# Substitutions in a nanobody against a peptidase M23 domain

The target was a peptidase M23 domain-containing protein from Pseudomonadota.

Target sequence: MALAPAVPDGAFASLRGQMRAPVSGKIAARFGAKRGQAKWKGMFIQAAEGADVRAVAGGRVVFANWMRGFGNLVIVDHGSQYLSIYGNNHALLKHAGDAVKAGDTIASAGSTGGNEESGLYFELRHLGRAFDPASWIKF

Starting nanobody, numbered sequentially along the chain: EVQLVESGGGLVQPGRSLTLSCAASGFKFFLYDVGWYRQAPGKQRELVAAIEDGEIKYADSVKGRFTISRDNAKNSIYLQMNSLRPEDTALYYCAALSNGVTPKTYWGQGTQVTVSS

Co-folded model of the target and the binder:
């Protein structure tokens, strides 16, 4: 039997291909798609305003406030340098410091990020770099 | 409030070097791409160098002479400028670029670099 690590580096990684979507909706923009001089660093999931936005994995909320360009924003730290980022929300239901479990409602979808579309901005990062959530999420 | 504060500009002779620094505050720095832009009198603001998700790009006119870097732990952005030329004279701006829901660029107040004899 291998020794159990104190904070196993593979806990979030085991969700690849098995992660539930953070909100019910239709993908309207994909990671890496161009938008003028910029590229999407996450995805935009079109959803009704007020739709439940759920944490994709257990962790701790490290940011819960408005941020220009993102709207009402929650960031969850999952350990092993994984972060999930939930923007455009109507309401935030958690505060920095709160612990969350996979599936907990952390926000409601909105249109606060500066575009006309209701939904969720969703971004994943590992080691500070954004990566494509689509291969992780089981739709 | 988002703040970007540049420093390190000055008057230097051609062929010399300067290091520009930019201190960022008031936002989650790691979420943003970063860059240095410059504006010479009577000209449009132009890109000098950028770091976009770890990838670095430079304007053709500065390749091989300038090096951009960032330090996320210190919320800082740097521009090492070597082999300075009179045409590098400009007001240099630090920039932070949001690529979340809506692209947005935040600017510093600028630091002047003057290259002349």
């Amino acid at each position: 039997m291998a020794l159990a690590p104190a904070v196993p580096d593979g806990a979030f990684a085991s969700l690849r291909g098995q992660m539930r979507a953070p909100v019910s909706g239709k993908i309207a923009a994909r990671f890496g798609a161009k938008r003028g001089q910029a590229k999407w660093k996450g995805m935009f999931i079109q959803a009704a305003e007020g739709a439940d936005v759920r944490a994709v994995a257990g962790g701790r909320v490290v940011f819960a406030n408005w941020m220009r360009g993102f709207g009402n924003l929650v960031i969850v730290d999952h350990g092993s340098q994984y972060l999930s980022i939930y923007g455009n929300n109507h309401a935030l239901l958690k505060h920095a410091g709160d612990a969350v479990k996979a599936g907990d409602t952390i926000a409601s979808a909105g249109s606060t990020g500066g575009n006309e579309e209701s939904g969720l901005y969703f971004e994943l990062r590992h080691l500070g770099r954004a990566f494509d959530p689509a291969s992780w999420i089981k739709f | 409030e988002v703040q970007l504060v540049e420093s390190g500009g000055g008057l230097v002779q051609p062929g010399r070097s300067l290091t520009l620094s930019c201190a960022a505050s008031g936002f989650k720095f790691f979420l943003y791409d970063v860059g240095w832009y410059r504006q010479a009198p009577g000209k449009q603001r132009e890109l000098v160098a950028a770091i976009e998700d770890g990838e670095i790009k430079y304007a053709d006119s500065v390749k091989g002479r300038f090096t951009i870097s960032r330090d996320n732990a210190k919320n800082s952005i740097y521009l090492q400028m070597n082999s300075l030329r009179p045409e590098d004279t400009a007001l240099y701006y630090c920039a932070a670029l949001s690529n979340g829901v809506t692209p947005k660029t935040y600017w510093g107040q600028g630091t002047q670099v003057t290259v002349s004899s």

All structures and binding effects were predicted by computation, and none was measured experimentally.

## 1. Leu31 to Asn

The first candidate changed Leu31 to Asn in the binder's CDR1. The leucine lay against target Met67 and Phe70, and its backbone hydrogen-bonded to target Arg125. With this substitution, predicted affinity fell sharply.

The candidate could not be placed reliably on the target, so its contacts were unknown. A small polar amide was probably a poor replacement for leucine on this hydrophobic surface. The starting design remained the reference.

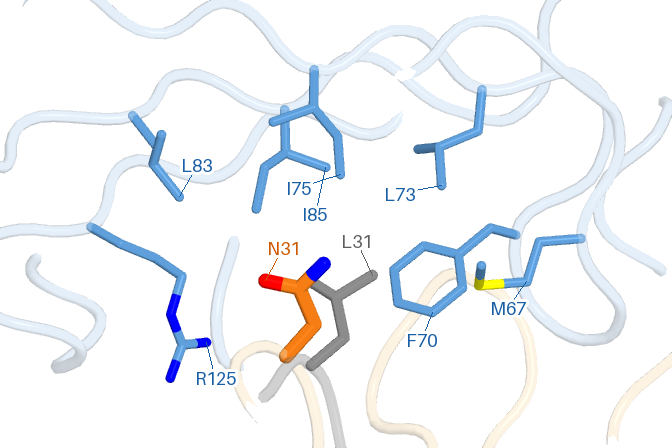
Leu31 to Asn near target Met67, Phe70 and Arg125, with the old side chain gray, the new one orange and target residues blue. The close-ups each come from a single predicted structure, whose polar contacts are dashed; some don't hold up in repeat predictions, and the text doesn't count them.

## 2. Pro103 to Leu

Pro103 in CDR3, which rested against target Arg35, was changed to Leu. For this binder, the substitution was predicted to help binding, and the candidate became the reference.

Leu103 touched both Arg35 and Ala38 of the target. Nearby, binder Asn99 bonded to Arg35 through its side chain instead of its backbone, while binder Thr102 lost a hydrogen bond to target Gly113. Removing proline's backbone constraint may have let the loop settle more favorably.

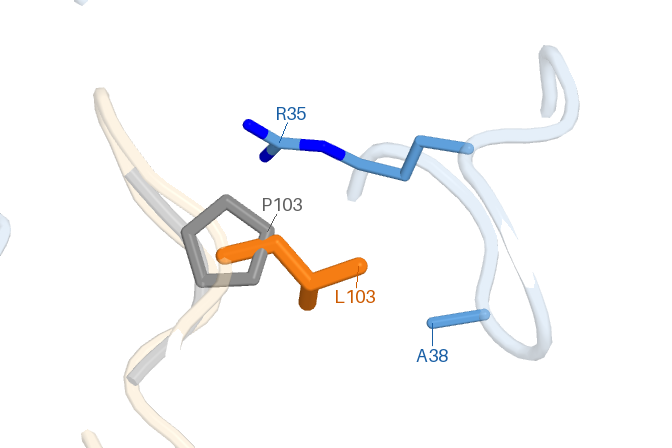
Pro103 to Leu beside target Arg35 and Ala38.

## 3. Lys28 to Leu

Lys28 in CDR1, in contact with target Phe63 and Met67, was changed to Leu. Owing to this substitution, the modelled complex strengthened, and Leu28 was carried forward.

Leucine met the same partners. It probably suited these nonpolar side chains because it covered them without bringing a charge alongside.

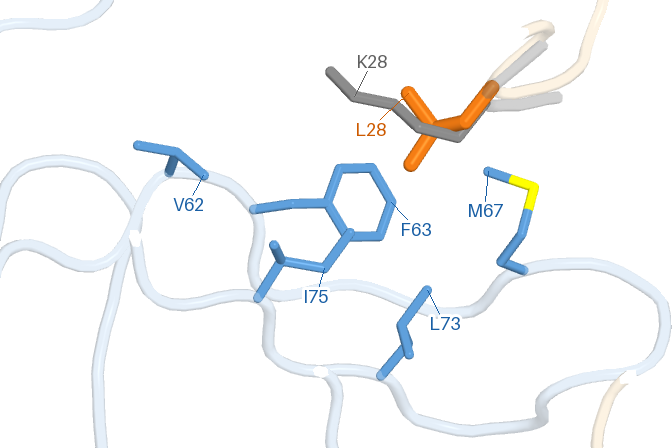
Lys28 to Leu near target Phe63, Met67 and Ile75.

## 4. Glu55 to Thr

Glu55 in CDR2, which only grazed target Arg129, was changed to Thr. After this substitution, affinity was expected to stay about where it was.

Thr55 made no persistent contact with the target, suggesting that this peripheral position contributed little. The reference kept Glu55.

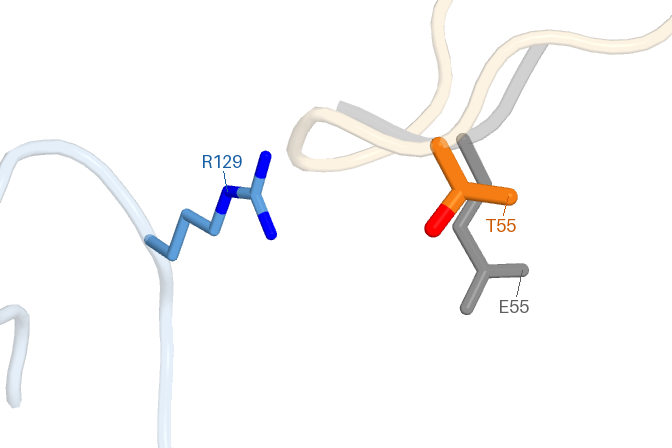
Glu55 to Thr, shown with target Arg129.

## 5. Asn99 to Trp

Asn99 in CDR3 was changed to Trp. On the target, the asparagine had hydrogen-bonded to Arg35 and the Lys39 backbone and leaned on Lys41. In this binder, tryptophan hindered predicted binding and was not kept.

Trp99 touched target Ala38 and Lys41 and bonded to Arg35 through its backbone, but the bond to Lys39 disappeared. The bulky ring apparently could not compensate for the amide's polar interactions.

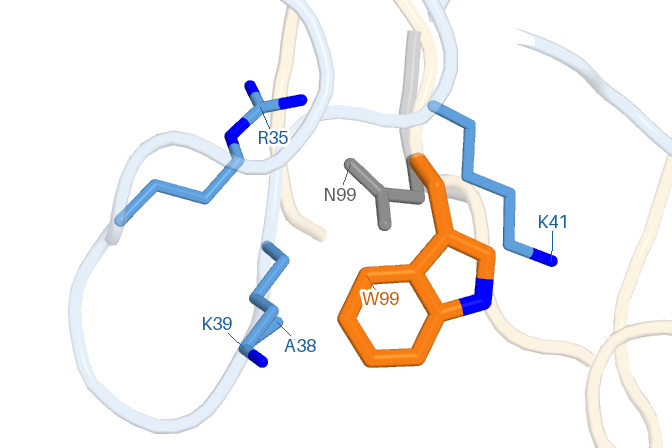
Asn99 to Trp among target Arg35, Ala38, Lys39 and Lys41.

## 6. Leu103 to His

Binder Leu103, lying against target Arg35 and Ala38, was changed to His. The modelled complex held about as well as before, and the reference stood.

His103 retained the contact with Arg35 but not with Ala38. Reaching Ala38 was therefore unlikely to be the main reason leucine had outperformed proline.

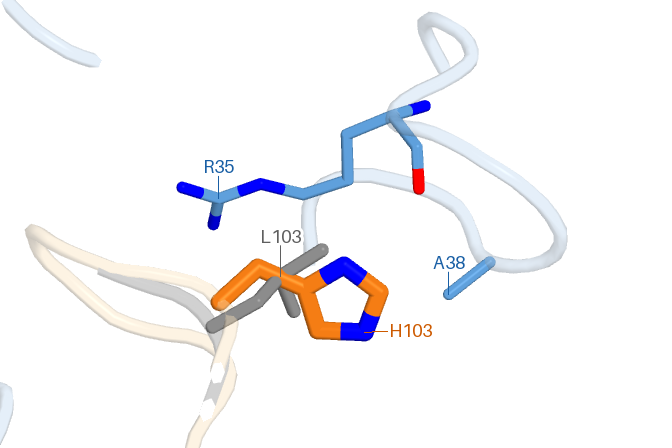
Leu103 to His beside target Arg35 and Ala38.

## 7. Asp53 to Asn

Asp53 in CDR2 was changed to Asn. The aspartate had touched target Lys41 and hydrogen-bonded to the backbone of target Ala130, while its own backbone bonded to target Arg129. With the amide in place, predicted affinity increased, and this candidate became the reference.

Asn53 kept the Lys41 contact and the Ala130 bond and also settled against Ala130, though its bond to Arg129 was absent. Binder Asp33 gained packing against Lys41. A neutral amide may have been easier to bury than a carboxylate, even with basic residues nearby.

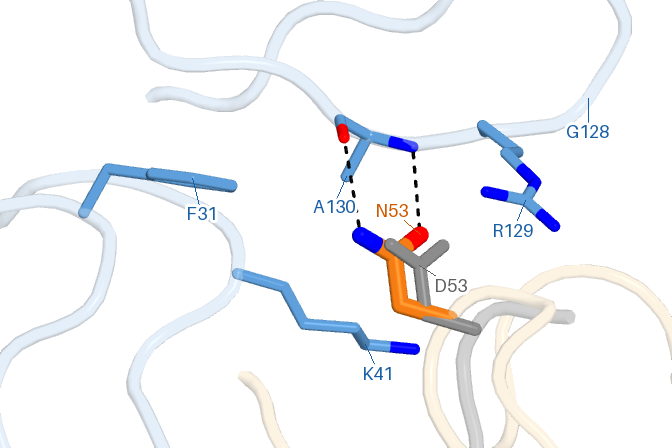
Asp53 to Asn near target Lys41, Arg129 and Ala130.

## 8. Leu31 to Glu

Binder Leu31 was changed to Glu. In the current reference it contacted target Phe70 and Ile75, with backbone hydrogen bonds to target Lys41 and Arg125. For this binder, glutamate was computed to hinder binding, so leucine stayed.

Glu31 formed a salt bridge with Arg125 and still touched Phe70, but it lost Ile75 and approached the like charge of target Glu123. Binder Tyr32 also lost its hold on target Arg68 and Phe70. Together with the asparagine result, this suggested a need for a hydrophobic side chain that an ion pair could not meet.

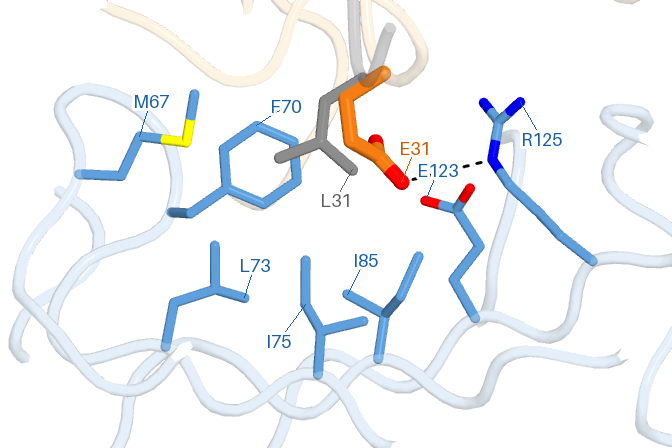
Leu31 to Glu among target Phe70, Ile75, Glu123 and Arg125.

## 9. Leu28 to Phe

Binder Leu28, which sat against target Phe63 and Met67, was changed to Phe. As a result, the modelled complex weakened, and the reference was retained.

Phe28 kept both partners and also reached target Ile75, so the contacts did not explain the loss. The larger, rigid ring may have fitted less comfortably than leucine.

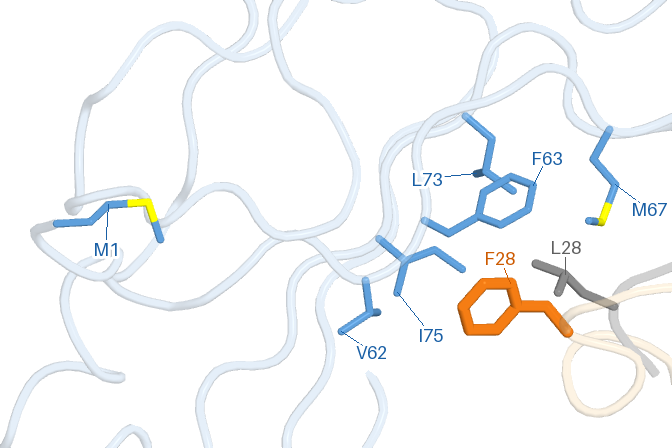
Leu28 to Phe near target Phe63, Met67 and Ile75.

## 10. Tyr32 to Leu

Tyr32 in CDR1, which touched target Phe70 and hydrogen-bonded to the backbone of target Arg68, was changed to Leu. Under this substitution, predicted affinity hardly moved, and tyrosine was kept.

Leu32 had no lasting target contact, but binder Phe27 now met target Met67 and Phe70. This rearrangement may have offset what was lost.

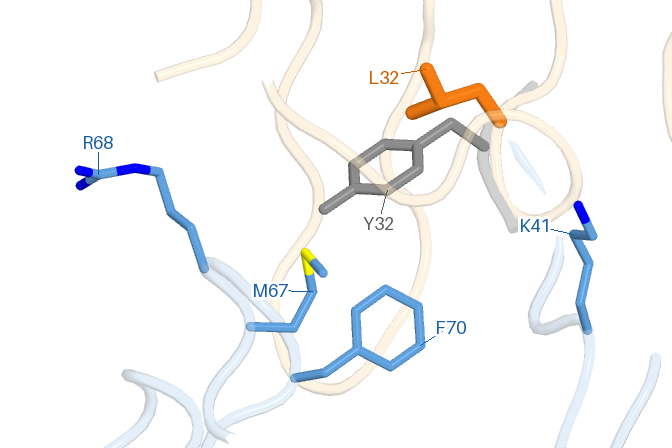
Tyr32 to Leu near target Met67, Arg68 and Phe70.

## 11. Asn53 to Ile

Binder Asn53, which touched target Lys41 and Ala130 and bonded to the latter's backbone, was changed to Ile. Here the substitution was predicted to impair binding, and it was not adopted.

Ile53 lay against target Phe31, Lys39 and Lys41 but no longer engaged Ala130. A hydrocarbon side chain cannot form hydrogen bonds, and the new packing probably did not repay that loss.

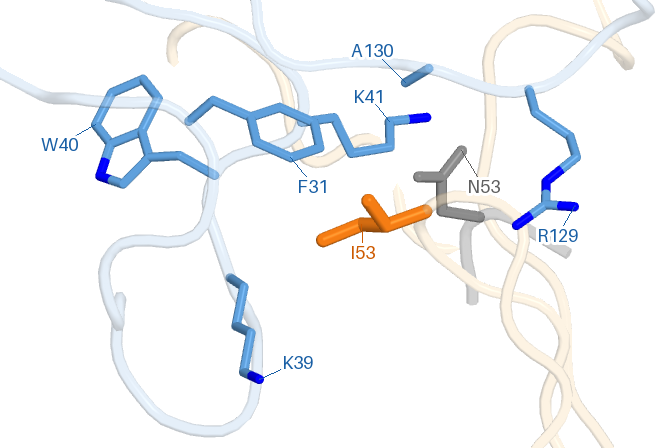
Asn53 to Ile among target Phe31, Lys39, Lys41 and Ala130.

## 12. Tyr32 to Trp

Binder Tyr32, with its contacts to target Phe70 and the Arg68 backbone, was changed to Trp. The computed complex remained about as stable as before, leaving the reference unchanged.

Trp32 only brushed target Lys41, Arg68 and Phe70. As with leucine, the tyrosine's hydrogen bond appeared dispensable.

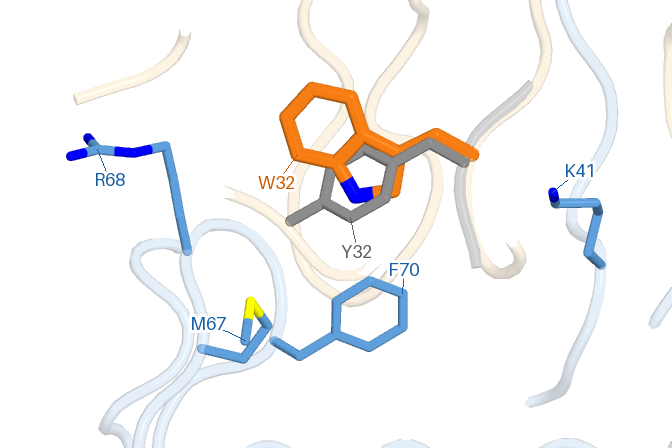
Tyr32 to Trp near target Lys41, Arg68 and Phe70.

## 13. Phe30 to Gln

Phe30 in CDR1 was changed to Gln. Its ring had rested on target Leu83, and its backbone had bonded to target Arg125. With glutamine there, expected affinity decreased, so the reference kept Phe30.

Gln30 preserved the backbone bond but lost Leu83, which suggested that the ring's hydrophobic contact mattered.

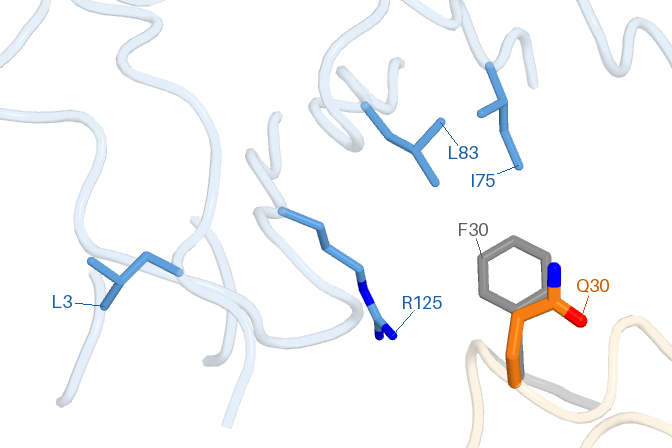
Phe30 to Gln near target Ile75, Leu83 and Arg125.

## 14. Leu103 to Tyr

Binder Leu103, adjoining target Arg35 and Ala38, was changed to Tyr. For this binder, the substitution was essentially neutral in predicted binding, and leucine remained.

Tyr103 touched the same target residues. The similar results for leucine, histidine and tyrosine implied that replacing proline mattered more than the choice among them.

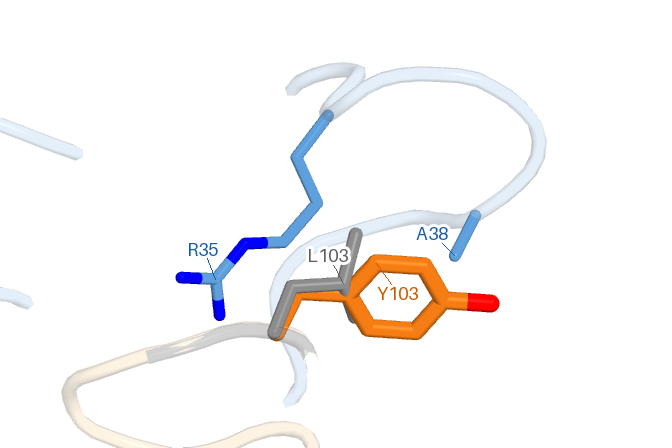
Leu103 to Tyr beside target Arg35 and Ala38.

## 15. Asn53 to Tyr

Binder Asn53, set against target Lys41 and hydrogen-bonded to the Ala130 backbone, was changed to Tyr. Owing to this substitution, the complex was predicted to weaken, and the candidate was set aside.

Tyr53 retained only Lys41, and neighboring binder Gly54 lost its backbone bond to target Arg129. Like isoleucine, tyrosine seemed unable to reproduce the compact amide's fit against Ala130.

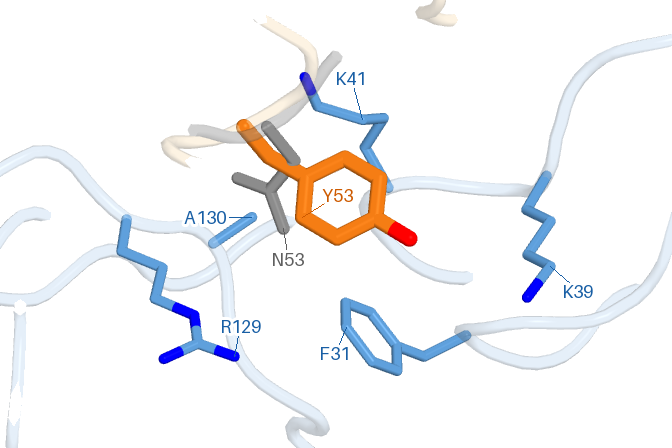
Asn53 to Tyr near target Lys41, Arg129 and Ala130.

## The resulting design and the target's preferences

The best design combined Pro103 to Leu, Lys28 to Leu and Asp53 to Asn. It was predicted to bind far better than the starting nanobody, and its interface was modelled with confidence.

Final sequence: EVQLVESGGGLVQPGRSLTLSCAASGFLFFLYDVGWYRQAPGKQRELVAAIENGEIKYADSVKGRFTISRDNAKNSIYLQMNSLRPEDTALYYCAALSNGVTLKTYWGQGTQVTVSS

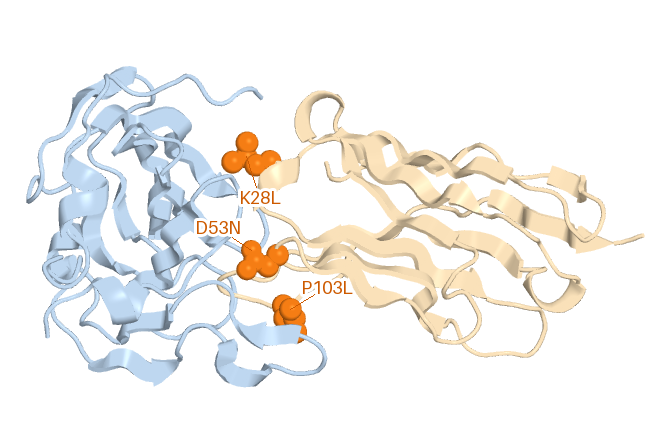
The whole final complex, with the target pale blue, the binder pale orange and the side chains that differ from the start as orange spheres.

The predictions favored hydrophobic CDR1 side chains against the target's nonpolar strand surface and adjoining residues: Leu28 on Phe63 and Met67, Phe30 on Leu83, and Leu31 on Phe70 and Ile75. Where the target offered backbone hydrogen bonds, they favored small neutral amides, with binder Asn53 at Ala130 and binder Asn99 at Lys39. Binder position 103 accepted leucine, histidine or tyrosine, and positions 32 and 55 tolerated the substitutions tried.

Binder Asp33 formed a salt bridge with target Lys41, and binder Val101 lay against target Phe70 and Tyr121 while sharing a backbone hydrogen bond with Gly69. Neither was varied, so their preferences remained untested.

The predictions argued against polar or charged replacements at binder positions 30 and 31, lysine or phenylalanine at 28, aspartate at 53, bulky or hydrophobic replacements for the amides at 53 and 99, and proline at 103.